Reading side chains at a minibinder's interface with MazF

A valine on one strand of the target offers a partner both a nonpolar side chain and an accessible backbone. Around it lie several leucines, a few charged residues and a lysine-bearing loop. The target is the bacterial toxin MazF, annotated as a transcriptional modulator of MazE, and the binder is a helical protein of 74 residues.

Target sequence: MRNAGDVVLFRFPQADLAEGKLRPALLLGKLPGEFDDWLTCMVSSQTRHYLPDFDEIVQEGDPDFARSGLKLESVIRVGRLAVIEGDHLLGEVGRITDERLKRIKRHLADWVLE

Starting binder: SEKATISDIKELAEMAPDYNKAGAENVILIAFNPLKNGGLSKELTEKYLKKIYAAGLKEGITEKTIKELEKEAQ

A model of the two together, with the target as the first chain:
């Protein structure tokens, strides 16, 4: 069962001959309609790409760091969006707080409306 | 996830060290879906499961907990 706020593993579609790697993503929400499609944003331990006042960092000491499943300080890249079919979602490794999810959605919505 | 292949178990084994204790417990649960639903045997996947378990043990998961997670996945 999938929920917005879950940190999930997914198989990224291959662009070459190498097998696709599993990558973490944050579920933002299920798309409307009959298909099992999910809007996601990128989760990465490469924190140098963090955009202040837009992205989120999950770090040691945060209330959701342990339950996120993430071992390293990680950035949630709010603008790195993808729609992922449910068949490519393997399962959850953790989840973030509802408060953090609300902040992410607010930043995304504000940006889209500019 | 609905279904995973032996390729997915290989990938889980490679990335298992990247997750903390809670994440490693979930990776173990994810790995058991193909054993249960996909018809894969533990014998076929043994070396990958060993890597997944080793990552969890390093994060403080016990062998007792791994057996409990195996039961939960069934």
């Amino acid at each position: 069962m999938r929920n917005a706020g879950d940190v999930v593993l997914f198989r990224f579609p291959q662009a070459d001959l190498a097998e696709g790697k599993l990558r973490p993503a944050l579920l933002l929400g299920k798309l409307p309609g009959e298909f099992d499609d999910w809007l996601t944003c990128m989760v990465s331990s490469q924190t140098r790409h963090y955009l202040p006042d837009f992205d989120e960092i999950v770090q040691e000491g945060d209330p959701d760091f342990a339950r996120s499943g993430l071992k390293l300080e990680s950035v949630i890249r709010v603008g790195r969006l993808a729609v992922i079919e449910g068949d490519h979602l393997l399962g959850e490794v953790g989840r973030i707080t509802d408060e953090r999810l609300k902040r992410i959605k607010r930043h995304l919505a504000d940006w889209v409306l500019e | 996830s609905e279904k995973a292949t032996i390729s997915d178990i290989k990938e889980l084994a490679e990335m298992a060290p990247d997750y903390n204790k809670a994440g490693a417990e979930n990776v173990i649960l994810i790995a058991f879906n193909p054993l249960k639903n996909g018809g894969l045997s533990k014998e076929l996947t043994e070396k990958y499961l060993k890597k997944i378990y080793a990552a969890g043990l390093k994060e403080g998961i016990t062998e007792k907990t791994i057996k409990e997670l195996e039961k939960e996945a069934q």

All structures and binding effects here are model predictions, and experiments might show something different.

At the start, the binder's first helix lies against target Leu9, Arg11 and Leu22. The loop after it meets target Gly69 and Leu70, and the second helix covers target Leu90 through Val93. Each round makes substitutions in the best design so far and is judged against it.

Q: Round 1 makes D18W in the first helix, where binder Asp18 only grazes target Lys71. If the binder carried it, would predicted binding get stronger?

A: No, it is predicted to weaken greatly, and the starting design stays. No reliable bound arrangement emerges. The bulky indole may not fit at this end of the helix.

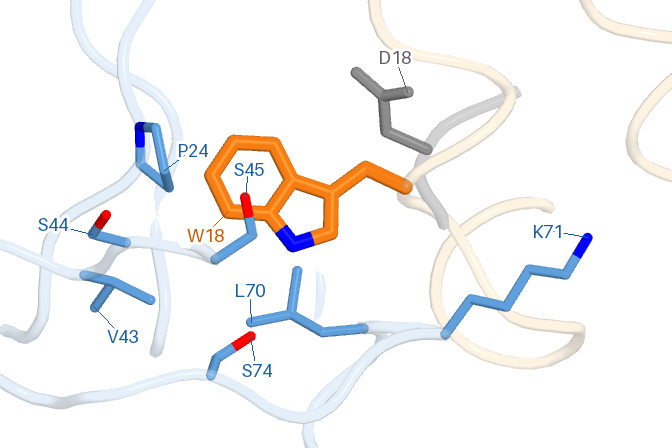
D18W near target Leu70 and Lys71, with the old side chain gray, the new one orange and target residues blue. Throughout, dashed lines are the polar contacts of just the one model drawn; the discussion ignores those that don't recur across predictions.

Q: Round 2 tries D18E at the same aspartate beside target Lys71. True or false: this would favor modelled binding.

A: False; it disfavors binding in the model, so Asp18 stays. Glu18 forms a backbone-to-backbone hydrogen bond with target Lys71, but binder Met15 loses contact with target Leu9. Since the charge is unchanged, side-chain length may matter here.

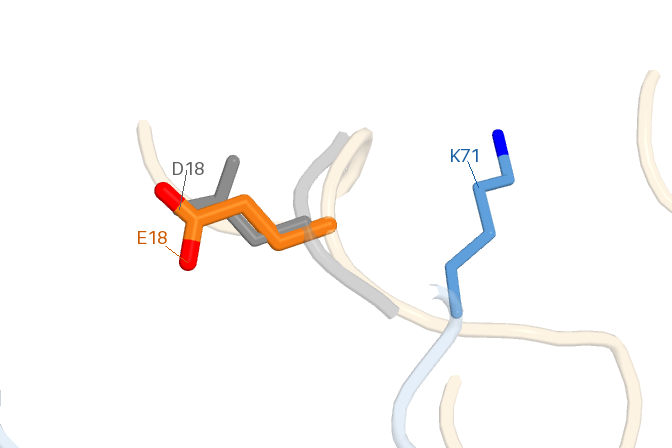
D18E beside target Lys71.

Q: Round 3 makes A22P in the second helix, where binder Ala22 brushes target Ala66 and Val93. Would you expect it to loosen the binder's hold?

A: Yes, the predicted hold loosens sharply, and Ala22 stays. The binder can no longer be placed with confidence. Proline restricts the backbone and lacks an amide hydrogen, so it may distort this helix.

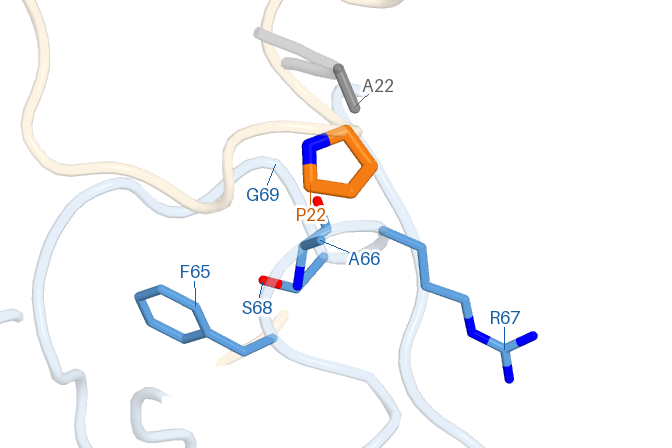
A22P laid onto the earlier design's pose, near target Phe65, Ala66 and Gly69.

Q: Round 4 pairs E11Q with P17I in the first helix. Binder Glu11 rests against target Lys21 and Leu22, close to the similarly charged Glu19, while binder Pro17 hydrogen-bonds through its backbone to target Lys71. Is predicted binding lower or higher afterward?

A: Higher in the model, and both substitutions carry forward. Gln11 still touches target Leu22 and hydrogen-bonds to the backbone of Gly20 and Leu22. Ile17 keeps the Lys71 bond, and binder Ala4, Asp8 and Tyr19 gain contacts with target Leu90, Leu22 and Gly69, respectively. Trading a repelled charge for a hydrogen-bond donor plausibly helps, though neither substitution is tested alone.

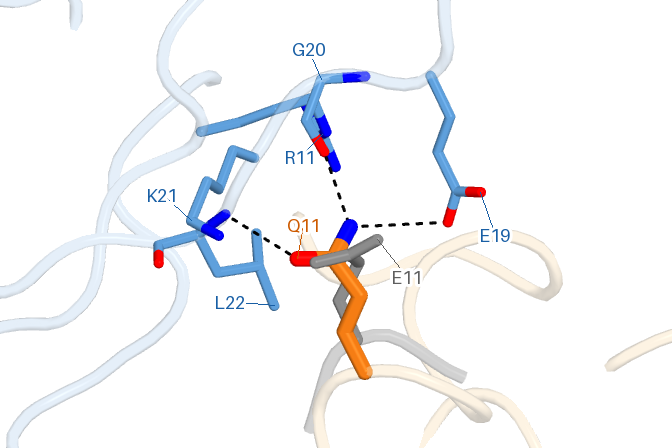
E11Q among target Glu19, Gly20, Lys21 and Leu22.

Q: Round 5 combines I17M and N20Y. Binder Ile17 makes the backbone bond to target Lys71. Asn20, in the binder's loop, nestles against target Gly69 and Leu70 and hydrogen-bonds to their backbone and that of Ala66. True or false: the variant is predicted to bind less well than the best design so far.

A: True, modelled binding is far poorer, and the pair is dropped. No dependable complex is found. Tyrosine probably cannot reproduce the small amide's bonds, although Met17 may contribute.

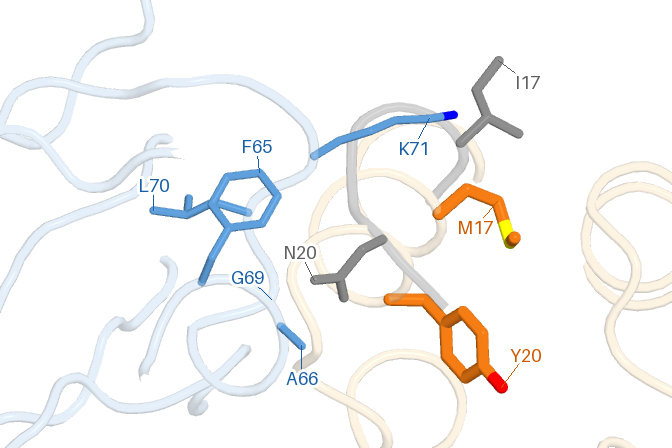
N20Y and I17M laid onto the earlier design's pose, near target Ala66, Gly69, Leu70 and Lys71.

Q: Round 6 makes E72K in the fourth helix, where binder Glu72 has no lasting contact with the target. If the binder carried it, would predicted binding get stronger?

A: Yes, it is predicted to strengthen, and E72K is kept. Lys72 makes no lasting contact either. Binder Glu2 gains a salt bridge to target Arg2, while binder Glu59 loses its bridge to target Lys71 and binder Asp8 leaves target Leu90. These contacts do not clearly explain the gain; the shift in overall charge might.

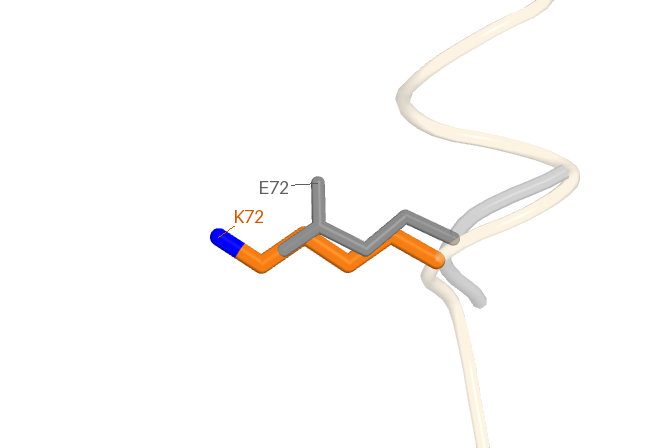
E72K, with no target residue near enough to be drawn.

Q: Round 7 makes M15V in the first helix, where binder Met15 leans on target Leu9 and Leu22. True or false: this would favor modelled binding.

A: False; predicted binding is about the same, so Met15 stays. Val15 only skims target Leu22, but binder Tyr19 now reaches target Leu9 and binder Asp8 regains target Leu90. These contacts may make up for the shorter side chain.

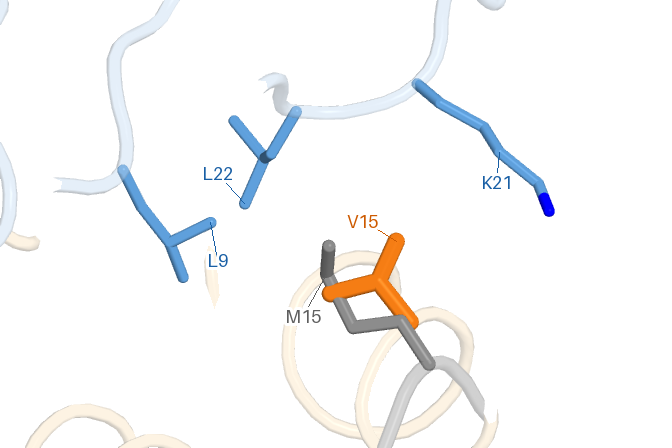
M15V near target Leu9, Lys21 and Leu22.

Q: Round 8 combines I17P and I30M. Binder Ile17 bonds to target Lys71, and Ile30, in the binder's second helix, sits on target Leu90 and Gly91. Would you expect the pair to loosen the hold?

A: Yes, the computed hold loosens, and neither is kept. Pro17 retains the backbone bond, and Met30 spreads further, onto target Leu9, Glu92 and Val93. Among other shifts, binder Glu59 regains target Lys71, while binder Glu2 loses its salt bridge and Asn20 its packing against target Leu70. The longer methionine may nudge the binder out of position, but its effect is not isolated.

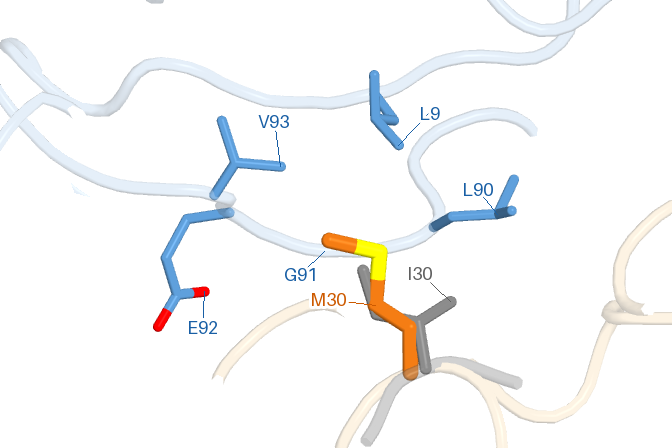
I30M against target Leu9 and Leu90 through Val93.

Q: Round 9 makes N26D in the second helix, where binder Asn26 touches target Val93 and hydrogen-bonds to its backbone. Is predicted binding lower or higher afterward?

A: Much lower in the model, so Asn26 stays. The variant has no convincing placement. Aspartate has a similar shape but lacks the amide's donor group, and its charge probably repels target Glu92.

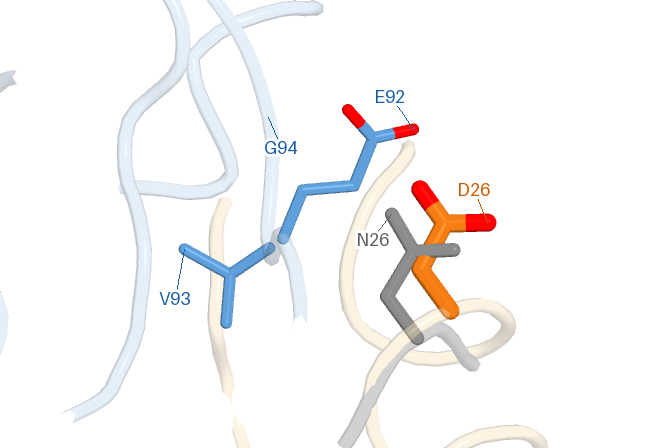
N26D laid onto the earlier design's pose, beside target Glu92, Val93 and Gly94.

Q: Round 10 pairs D8Q with V27W. Binder Asp8, in the first helix, forms a salt bridge with target Arg11, and binder Val27, in the second, lightly touches target Leu9 and Val93. True or false: modelled binding falls below that of the best design so far.

A: True, it is predicted to fall steeply, and both are set aside. The bound arrangement becomes uncertain. Tryptophan may crowd the target's strands, though the removal of the Asp8 charge could also play a part.

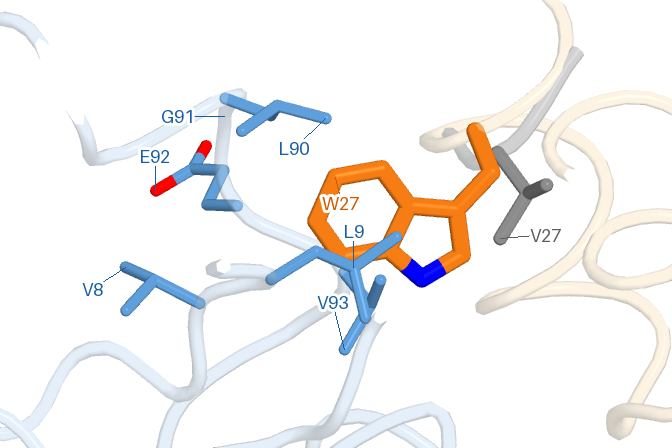
V27W laid onto the earlier design's pose, near target Leu9, Gly91 and Val93.

Q: Round 11 makes D8L and N26K, replacing the binder's salt-bridge partner for target Arg11 and its hydrogen-bond partner for target Val93. If the binder carried both, would predicted binding get stronger?

A: No, it is predicted to stay about the same, and the pair is not adopted. Leu8 settles against target Leu22, while Lys26 lies along target Glu92 and Val93 and forms a salt bridge with Glu92. The new interactions may offset those lost.

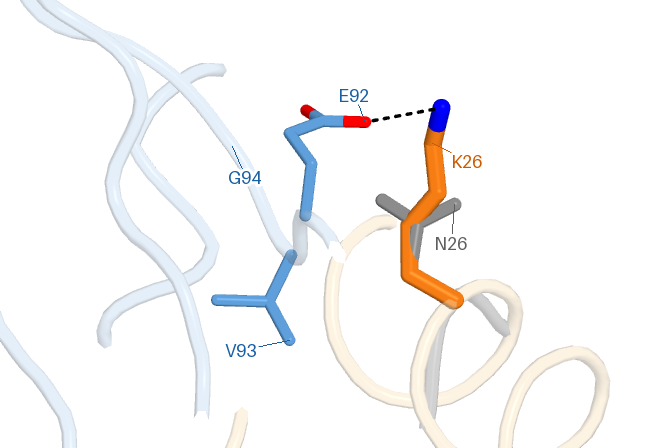
N26K beside target Glu92, Val93 and Gly94.

Q: Round 12 combines D18M and N20F. Binder Asp18 grazes target Lys71, and binder Asn20 bonds to the backbone of that same target loop. True or false: the pair would favor modelled binding.

A: False; it strongly disfavors predicted binding and is dropped. No trustworthy complex results. Both side chains grow, and phenylalanine has no group to replace the amide's hydrogen bonds, so either could be responsible.

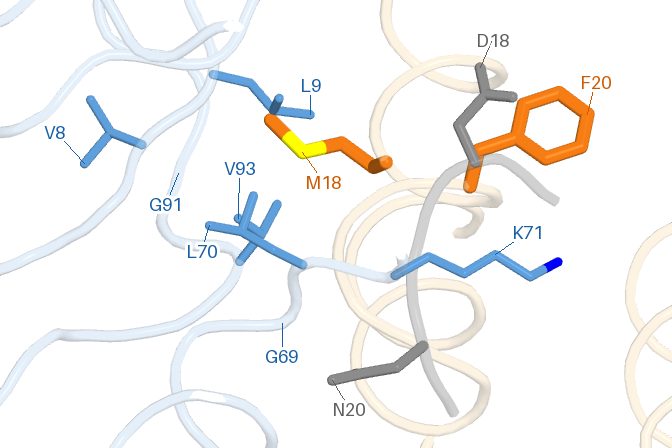
N20F and D18M laid onto the earlier design's pose, near target Gly69, Leu70, Lys71 and Val93.

Q: Round 13 pairs S1Q with N20L. Ser1, at the binder's tip, bonds through its backbone to target Asp87, and binder Asn20 engages target Ala66, Gly69 and Leu70. Would you expect the hold to loosen?

A: Yes, the modelled hold loosens greatly, and neither is kept. The binder finds no reliable position. Leucine is close to asparagine in size, which suggests that polarity matters at position 20, although Gln1 is not ruled out.

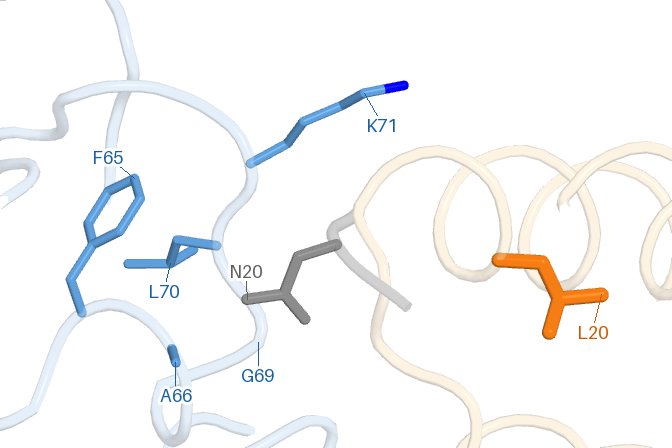
N20L laid onto the earlier design's pose, near target Ala66, Gly69 and Leu70.

Q: Round 14 makes N26S and I30M, where binder Asn26 bonds to target Val93 and binder Ile30 covers target Leu90 and Gly91. Is predicted binding lower or higher afterward?

A: Far lower in the model, so both are discarded. There is no dependable structure to inspect. Serine may be too short to reach the strand, and Met30 may add a cost of its own.

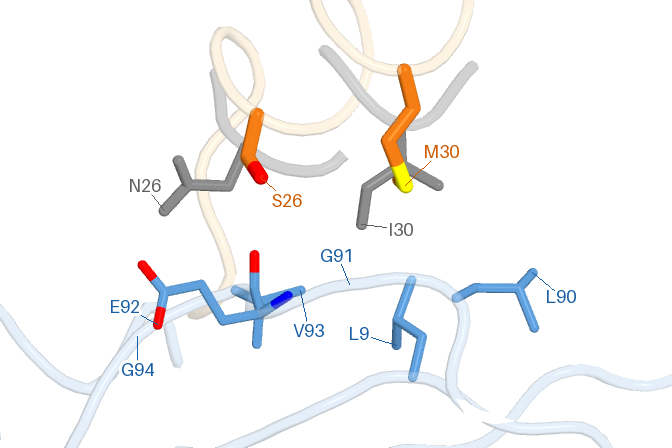
I30M and N26S laid onto the earlier design's pose, near target Leu9 and Leu90 through Gly94.

Q: Round 15 combines I17P and P34V. Binder Ile17 bonds to target Lys71, while Pro34, in the binder's second helix, has no persistent target contact. True or false: the variant is predicted to bind less well than the best design so far.

A: False; it is predicted to bind better, and both carry forward. Pro17 keeps the backbone bond, and Val34 just reaches target Leu90. Binder Asp8 replaces Ala4 against that leucine, and binder Glu2 loses its salt bridge. Removing a proline may steady the second helix, but P34V is not tested alone.

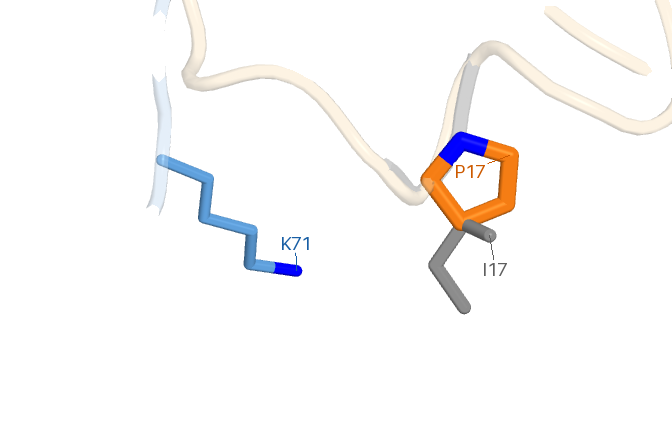
I17P beside target Lys71.

Q: Round 16 pairs M15L with N26P. Binder Met15 touches target Leu9 and Leu22, and binder Asn26 bonds to target Val93. If the binder carried both, would predicted binding get stronger?

A: No, it is predicted to weaken greatly, and neither is kept. Leu15 touches only target Leu22, while binder Tyr19 shifts from target Gly69 to Leu9. Pro26 still meets target Val93 but without the hydrogen bond, and it may also bend the helix. The two effects cannot be separated.

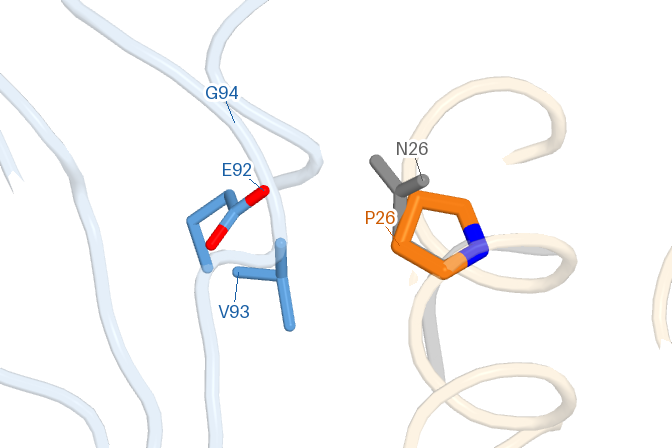
N26P beside target Glu92, Val93 and Gly94.

The best design overall comes from round 15. It carries E11Q, P34V and E72K, with position 17 back to proline. Its interface is confidently modelled, and it is predicted to bind far better than the start.

Final binder: SEKATISDIKQLAEMAPDYNKAGAENVILIAFNVLKNGGLSKELTEKYLKKIYAAGLKEGITEKTIKELEKKAQ

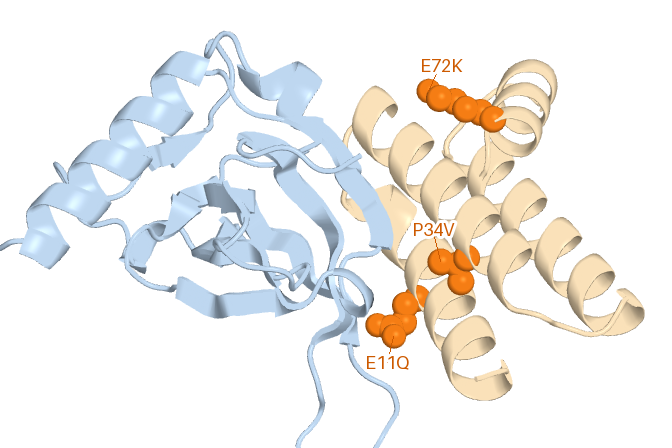
The whole final complex, with the target pale blue, the binder pale orange and the side chains changed by E11Q, P34V and E72K as orange spheres.

Against MazF, the predictions favor neutral amides that reach exposed backbone: binder Gln11 for target Gly20 and Leu22, Asn20 for target Ala66 and Leu70, and Asn26 for target Val93. Binder Leu12, Met15, Tyr19 and Ile30 cover the nonpolar surface of target Leu9, Leu22, Leu90 and Val93, and valine is tolerated at position 15. Binder Asp8 pairs with target Arg11, although Leu8 together with Lys26 does about as well. Beyond the main contacts, the predictions favor binder Lys72, and Val34 in combination with Pro17.

They disfavor longer side chains at binder position 18, proline at 22, and an acid at 26 beside target Glu92. On the less certain evidence of paired substitutions, they also argue against an acid at 11, aromatic or nonpolar residues at 20, serine or proline at 26, tryptophan at 27 and methionine at 30.